# Side-chain replacements in a minibinder for KDO 8-P phosphatase

The target is KDO 8-P phosphatase from Alphaproteobacteria.

Target sequence: MSIEENKRTLRPLGPDPVFRRIRLLCCDVDGVLTDGGLYFDRNGIAMLRFHVRDGHGLKSVMAAGIEICFISQSRNEIISARATALGVRHCYTGVDDKLEPVLELARRGGYGLDSVCHIADDLNDLTLLRAVGVAVTVPSSCLEVRQHCHFMTSADGGRGAVRELCDAILVSWDL

Starting minibinder: MEDIVIDIDDFDALRKIFGMKDFDFSGLVLFDDDEEYIVFNKKNKTFFLIEKDDGRLFIQPLN

Backbone model:
Amino acid sequence: MSIEENKRTLRPLGPDPVFRRIRLLCCDVDGVLTDGGLYFDRNGIAMLRFHVRDGHGLKSVMAAGIEICFISQSRNEIISARATALGVRHCYTGVDDKLEPVLELARRGGYGLDSVCHIADDLNDLTLLRAVGVAVTVPSSCLEVRQHCHFMTSADGGRGAVRELCDAILVSWDL
Amino acid sequence: MEDIVIDIDDFDALRKIFGMKDFDFSGLVLFDDDEEYIVFNKKNKTFFLIEKDDGRLFIQPLN
């Protein structure tokens, strides 16, 4: 495989025909739905901060018939609570291999990874980002992550990045 | 109606509702209305959703 075949041309996120085939939007949590901030008491992580507009965006995408998946290496119980509060039915926490649960979810849905969009910010997502049909990152991501993504949001993680992606997907369906 | 509504700076009420004597809630005052929070009390296994609007917190138990 040539070096050129492994690289993608990163573009600013915007409406694009590629979003019309998306059946699953998969989101990393830390640094994507949050800004990566963790709030501790003496018993561990006690609070996470989310963005209201991300929640609205995710609900709109689900209402349009696109499935949502939260997927995280973290075992933080707040992640599952967020998924439940939003009505997100697919939530995987404590996951080291993010590709495997997403492959299984796509297989059950009757579509391939070319119909999956994944948004992530860090190196532990590279295997999944390289495998999905649409890979999206955020401004805080490192160069290696960016090299494997098609789009970058203008808003950063925890500051509306997921809402921006949801809007781009929905607008693309109208085009 | 299940929501509890308190003034954003009523830290004594926050500590009582969440059962968290050691947590510093003062950071909630500084955040924008576009933010929402999930608080987890590990001792009681309770989750709360917090929304902020116009100097007030709207607190909903999740379980």
């Amino acid at each position: 495989m040539s070096i050129e075949e492994n690289k993608r041309t990163l573009r600013p996120l915007g409406p694009d025909p590629v979003f019309r085939r998306i059946r699953l939007l998969c989101c990393d949590v830390d640094g994507v739905l949050t800004d990566g901030g963790l709030y501790f008491d003496r018993n561990g992580i006690a609070m996470l901060r989310f963005h209201v507009r991300d929640g609205h965006g995710l609900k709109s995408v689900m209402a349009a018939g696109i499935e949502i998946c939260f997927i995280s290496q973290s075992r933080n119980e707040i992640i599952s609570a967020r998924a439940t509060a939003l009505g997100v039915r697919h939530c995987y926490t404590g996951v080291d291999d993010k590709l495997e649960p997403v492959l299984e979810l796509a297989r059950r849905g009757g579509y391939g990874l070319d119909s999956v969009c994944h948004i992530a910010d860090d190196l532990n997502d590279l295997t999944l980002l390289r495998a999905v049909g649409v890979a999206v990152t955020v401004p805080s991501s490192c160069l290696e992550v960016r090299q494997h993504c098609h789009f970058m949001t203008s808003a950063d993680g925890g500051r509306g990045a997921v809402r921006e992606l949801c809007d781009a997907i929905l607008v693309s369906w109208d085009l | 109606m299940e929501d509890i509504v308190i003034d954003i700076d009523d830290f004594d009420a926050l500590r009582k509702i969440f059962g968290m004597k050691d947590f510093d809630f003062s950071g909630l005052v500084l955040f924008d209305d576009d933010e929402e929070y999930i608080v987890f009390n590990k001792k009681n296994k309770t989750f709360f959703l917090i929304e902020k609007d116009d100097g007030r917190l709207f607190i909903q138990p999740l379980n």

All structures and binding effects described here are computed, and however plausible, they have not been measured.

Step 1. F31D underperforms the starting design in silico. The binder's F31 lies in a loop and makes no steady contact with the target, yet with aspartate there the complex has no reliable predicted pose. The contacts do not explain the loss.

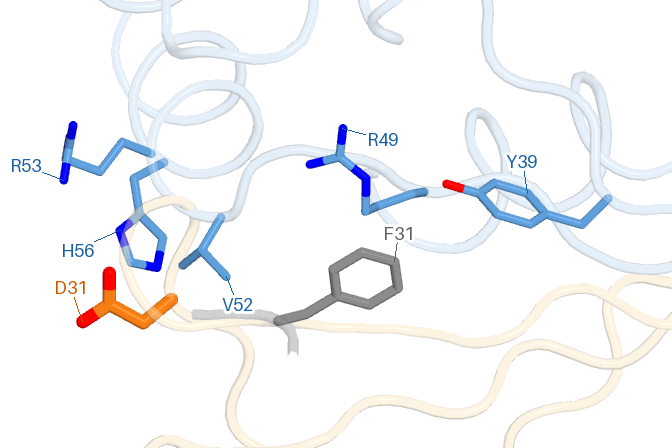
F31D overlaid on the earlier pose near target Y39, R49 and V52, with the old side chain gray, the new one orange and target residues blue. Here and below, any dashes link polar atoms that lie close in one sampled model; only those that persist from model to model count as bonds in the text.

Step 2. F31D + K42R also underperforms. The binder's loop residue K42 only grazes target G44 and I45. Arginine keeps its positive charge but does not rescue the F31D variant, whose placement remains uncertain.

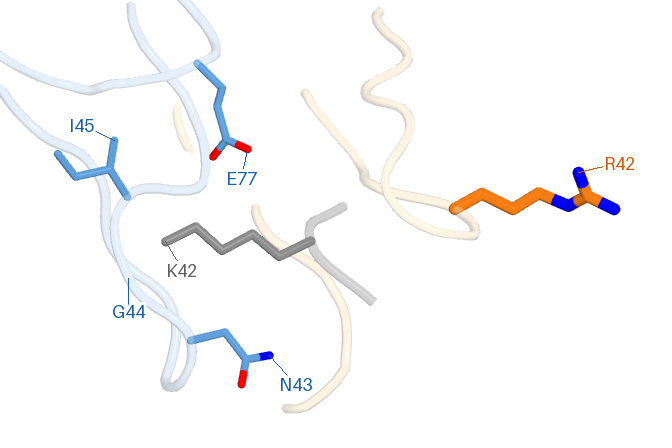
K42R overlaid on the earlier pose near target N43, G44, I45 and E77.

Step 3. With L28V + F40W, the design underperforms and has no dependable pose. In the starting binder, L28 in helix 2 rests on target M47, while F40 in strand 2 packs against target E77 and I78 and forms a backbone hydrogen bond with A46. Valine may fall short or tryptophan may crowd the site, but the two effects cannot be separated.

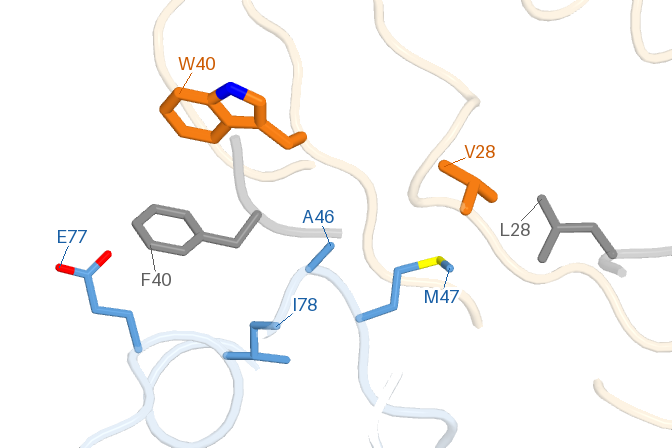
F40W and L28V with target A46, M47, E77 and I78.

Step 4. K45Y underperforms in silico. It exchanges a charge for an aromatic ring at a position in binder strand 3 that has no steady target contact. No lost contact accounts for the uncertain pose that results.

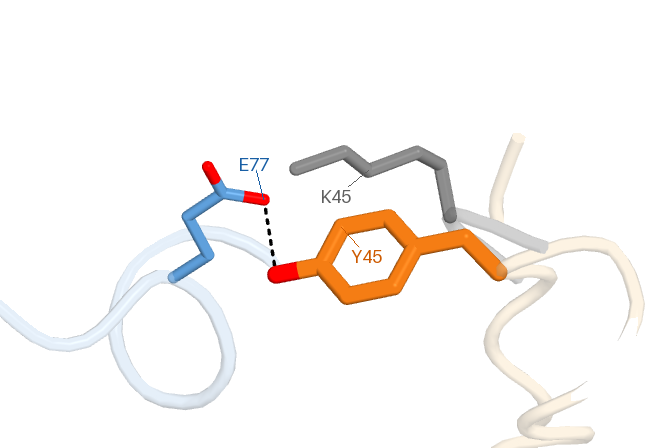
K45Y with target E77.

Step 5. The conservative replacement F31Y underperforms as well. Tyrosine adds only a hydroxyl to the binder's ring, but the model no longer places the binder reliably, again for no reason evident in the contacts.

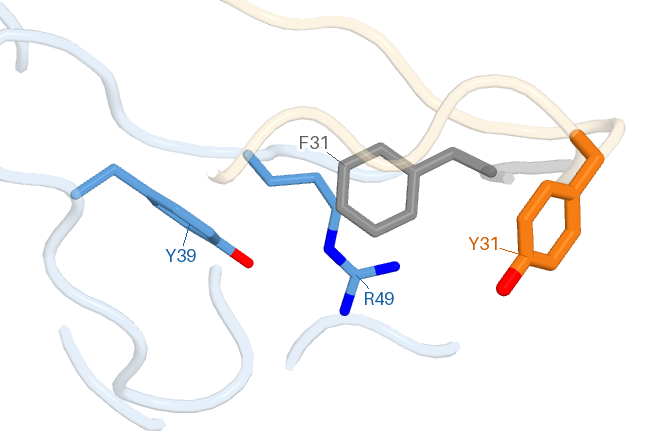
F31Y with target Y39 and R49.

Step 6. E36R underperforms the current lead, still the starting design. In binder strand 2, E36 makes a backbone hydrogen bond with target F50, packs against F50, V52 and R82, and forms a salt bridge with R82. Reversing the charge would bring two arginines together, a likely reason that no convincing pose emerges.

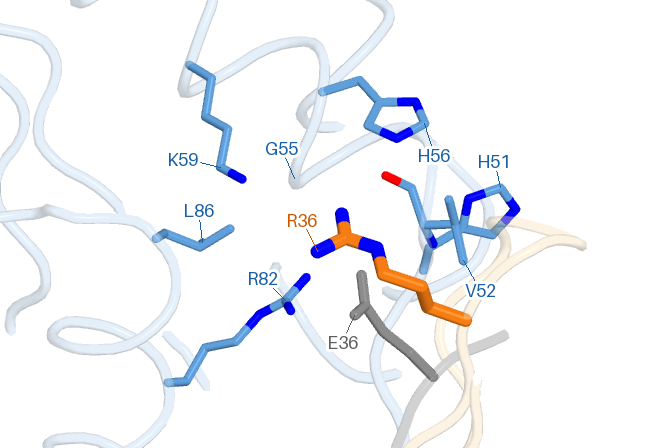
E36R overlaid on the earlier pose near target H51, V52 and R82.

Step 7. The pair F23Q + F40R underperforms in silico and leaves the pose unresolved. The binder's loop residue F23 lies against target F40 and D41, and the binder's own F40 covers target E77 and I78. Arginine could in principle pair with E77, but losing either ring may cost important nonpolar packing.

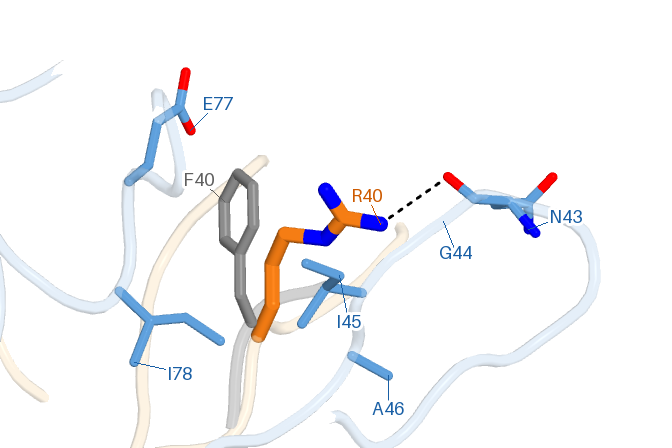
F40R with target A46, E77 and I78.

Step 8. F31S underperforms, also without a trustworthy pose. Acidic, aromatic and small polar replacements have now each fared worse at this binder position when made alone. The cause may lie in how the loop arranges itself, though the contacts cannot show this.

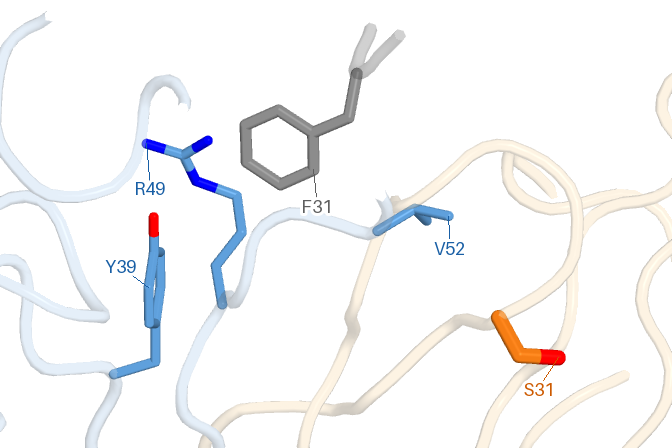
F31S overlaid on the earlier pose near target Y39, R49 and V52.

Step 9. Together, D34Q + F47Y underperform the current lead. The binder's loop residue D34 packs on target H51 and makes a backbone hydrogen bond with V52, while F47 in strand 3 meets target E77, I78 and A81. Both new side chains are larger, and either might be behind the uncertain placement.

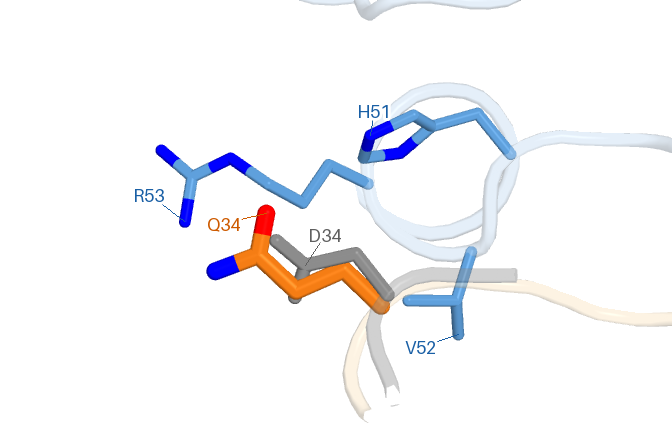
D34Q with target H51, V52 and R53.

Step 10. E36F underperforms in silico. A ring might seem suited to the nonpolar target residues F50 and V52, but it cannot reproduce the glutamate's salt bridge with R82. The lack of a reliable pose suggests that nonpolar bulk is a poor substitute for that charge.

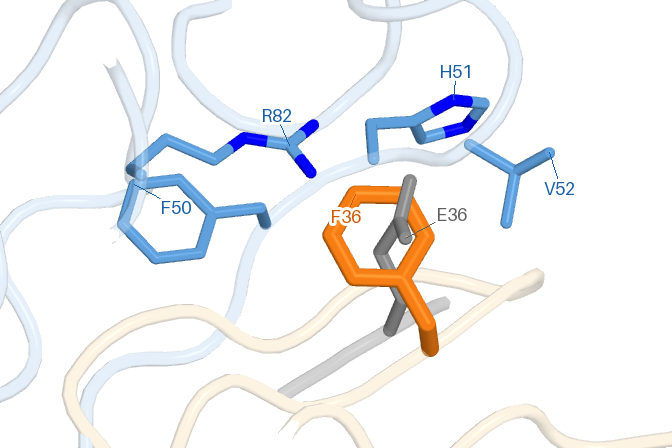
E36F overlaid on the earlier pose near target F50, V52 and R82.

Step 11. Y37M underperforms too, with no settled pose. The binder's Y37, in strand 2, lies against target M47 and R49. A flat ring can support both methionine and arginine side chains, which a flexible methionine probably does less well.

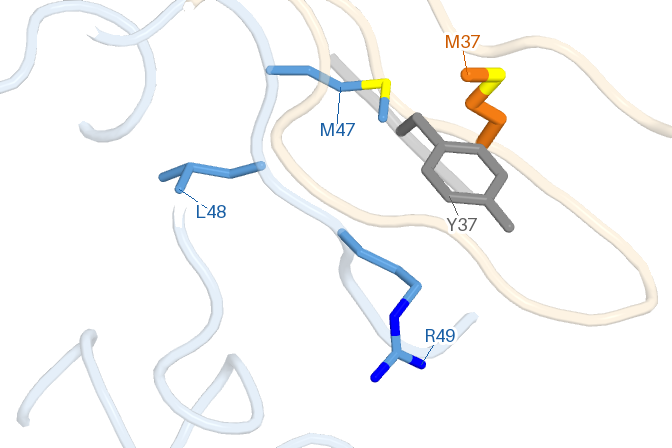
Y37M overlaid on the earlier pose near target M47, L48 and R49.

Step 12. Combining D22E + E36Y gives a design that underperforms and cannot be placed with confidence. The binder's loop residue D22 only brushes target R42, and glutamate preserves its charge. Tyrosine removes the acid facing target R82, in keeping with the other losses at position 36, although D22E may contribute.

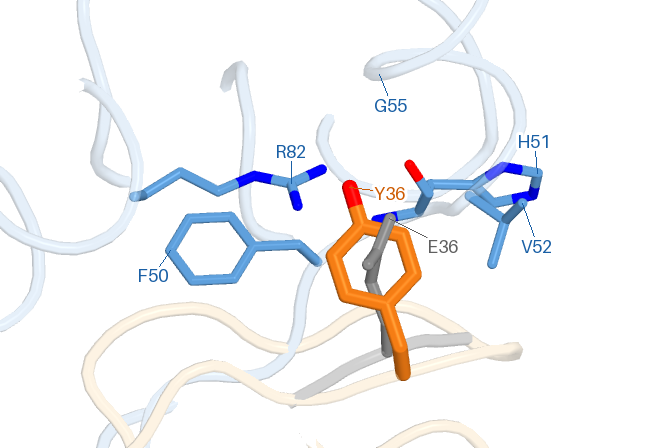
E36Y overlaid on the earlier pose near target F50, V52 and R82.

Step 13. F47L performs about level with the current lead and is not kept. Leucine still packs on target I78 and A81 but gives up E77, and the binder's L62 loses its contact with target A85. Position 47 apparently does not require a ring.

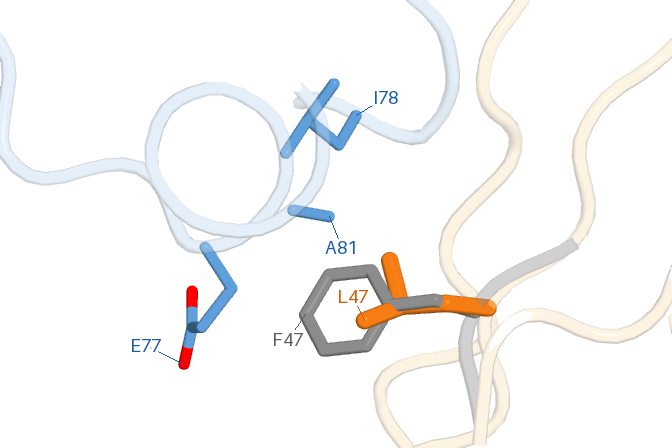
F47L with target E77, I78 and A81.

Step 14. F31D + F47S outperforms the starting design in silico and becomes the current lead. In the binder, D31 has no steady target contact and S47 only skims target A81, but K42 gains a salt bridge with target E77. Since F31D alone underperformed, F47S makes the difference in this background. Removing the ring may let the lysine reach E77, although it is unknown whether serine would help by itself.

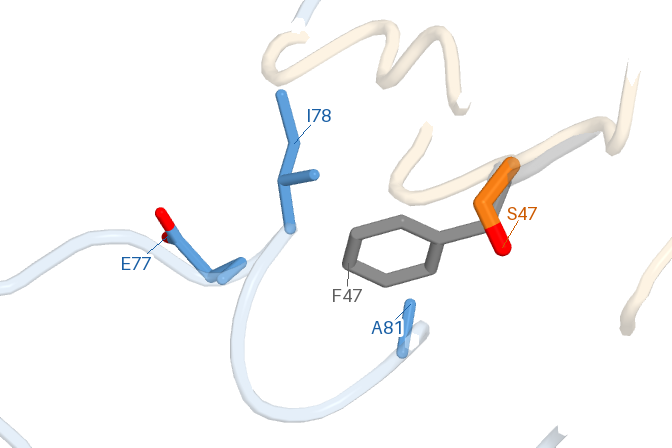
F47S with target E77, I78 and A81.

Step 15. F23Q + E36F underperforms the new lead by a wide margin, and the pose becomes unreliable. In the lead, the binder's F23 packs across target Y39, F40, D41, A46 and M47, and E36 pairs with target R82. The variant removes both a broad aromatic contact and a salt bridge, so neither can take the whole blame.

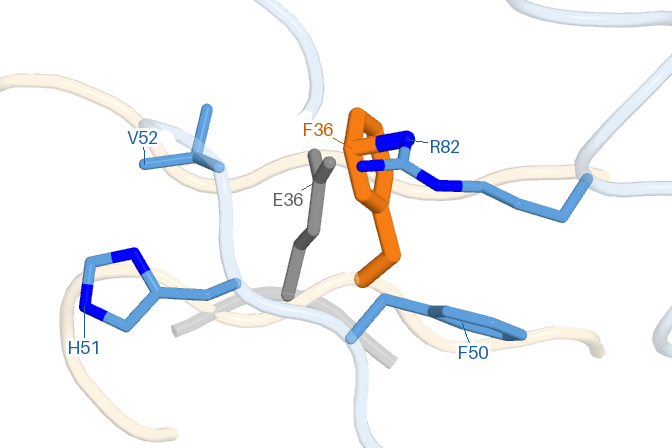
E36F with target F50, V52 and R82.

Step 16. With K42R + L62Y, the design underperforms heavily in silico. The lead's K42 packs on target N43 and pairs with E77, while its loop residue L62 lightly touches target A81 and A85. Both replacements add bulk that may be hard to accommodate, but without a dependable pose the cause stays open.

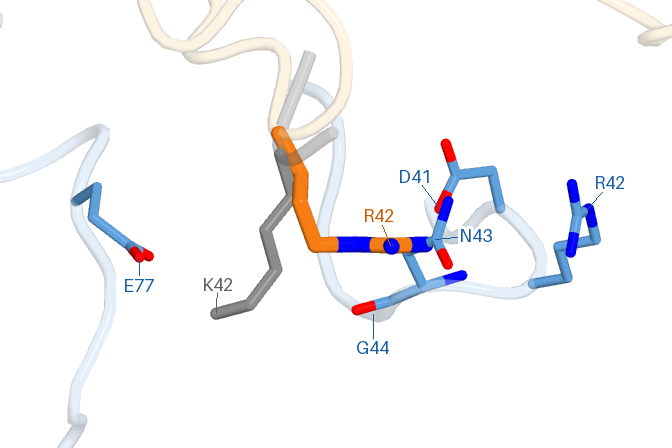
K42R overlaid on the earlier pose near target N43, G44 and E77.

Step 17. E35A + Y37W outperforms the current lead, and both replacements are carried forward. In binder strand 2, A35 still touches target R49 but lacks the glutamate's salt bridge, while W37 adds target L48 to the contacts with M47 and R49. The binder's D31 and D32 now both form salt bridges with R49, with D31 also packing on it, which suggests that the loop takes over the charge pairing. The gain comes although binder K42 loses its bridge to target E77 and E36 its packing on target R82. Neither replacement can be credited alone.

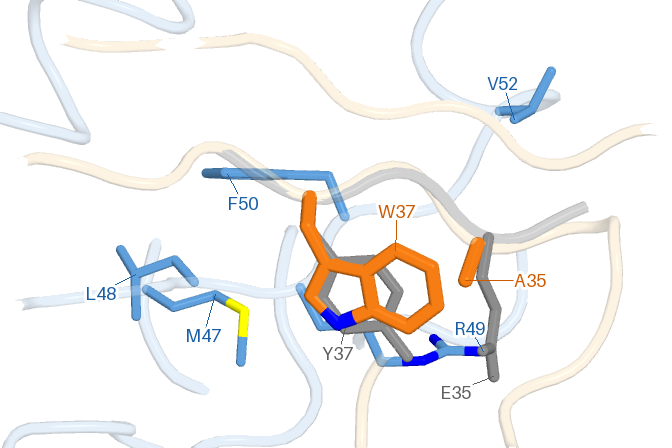
Y37W and E35A with target M47, L48, R49 and F50.

Step 18. W37F outperforms that design in silico and becomes the current lead. Phenylalanine keeps target M47 and R49 but releases L48. Elsewhere, the binder's F23 regains packing on target Y39 and F40, and E36 regains it on target R82. The smaller ring may supply the needed flat surface while letting the rest of the binder settle more closely.

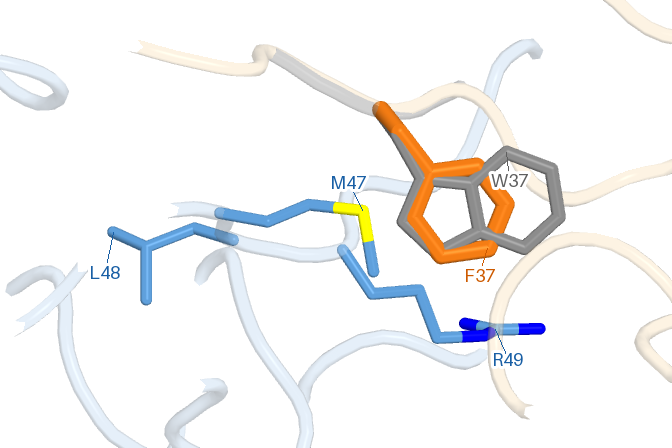
W37F with target M47, L48 and R49.

Step 19. I8S + D34E underperforms the current lead by a large margin. Binder loop position 8 has no steady target contact before or after. E34 keeps the aspartate's contacts and adds a hydrogen bond to target H51, along with packing and a salt bridge to R53. Binder M20, F25 and L28 also gain contacts with target I45, M47 and Y39, respectively. However, binder D31 lets go of target R49, and F23 of target A46. The longer acid may displace its loop, or serine may weaken the binder's fold. New contacts alone do not ensure stronger predicted binding.

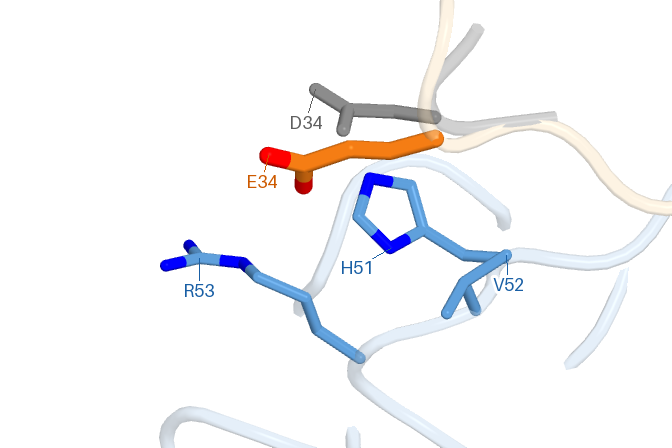
D34E with target H51, V52 and R53.

The best design is that of step 18, which carries F31D + E35A + Y37F + F47S. It far outperforms the starting design in silico, and its interface is predicted with confidence.

Final minibinder: MEDIVIDIDDFDALRKIFGMKDFDFSGLVLDDDDAEFIVFNKKNKTSFLIEKDDGRLFIQPLN

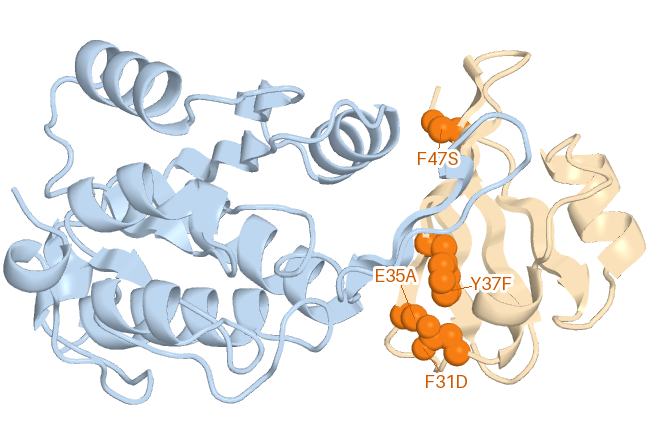
The final complex, with the target pale blue, the binder pale orange and the side chains that differ from the start as orange spheres.

The predictions favor a binder that runs along the edge of the target's strand, with backbone hydrogen bonds from binder positions 34, 36, 38 and 40 to target V52, F50, L48 and A46. Nonpolar side chains accompany this pairing. Binder I38 packs against target F50, I78, A81 and R82, binder F40 covers target E77 and I78, and binder F23, L28 and V39 gather around target M47. Position 37 appears to need a ring against target M47 and R49, with phenylalanine preferred to tryptophan.

The target's arginines favor acidic partners: binder E36 for R82, D31 and D32 for R49, and D22 for R42. Small residues at binder positions 35 and 47 suit this arrangement, though each was introduced with another replacement, and D31 is favored only in designs that also have S47.

The predictions argue most clearly against a basic or aromatic residue at binder position 36, methionine at 37, and changing F31 on its own. Replacing binder F23 or F40, or enlarging D34 or K42, also looks unfavorable, but that evidence comes only from paired replacements.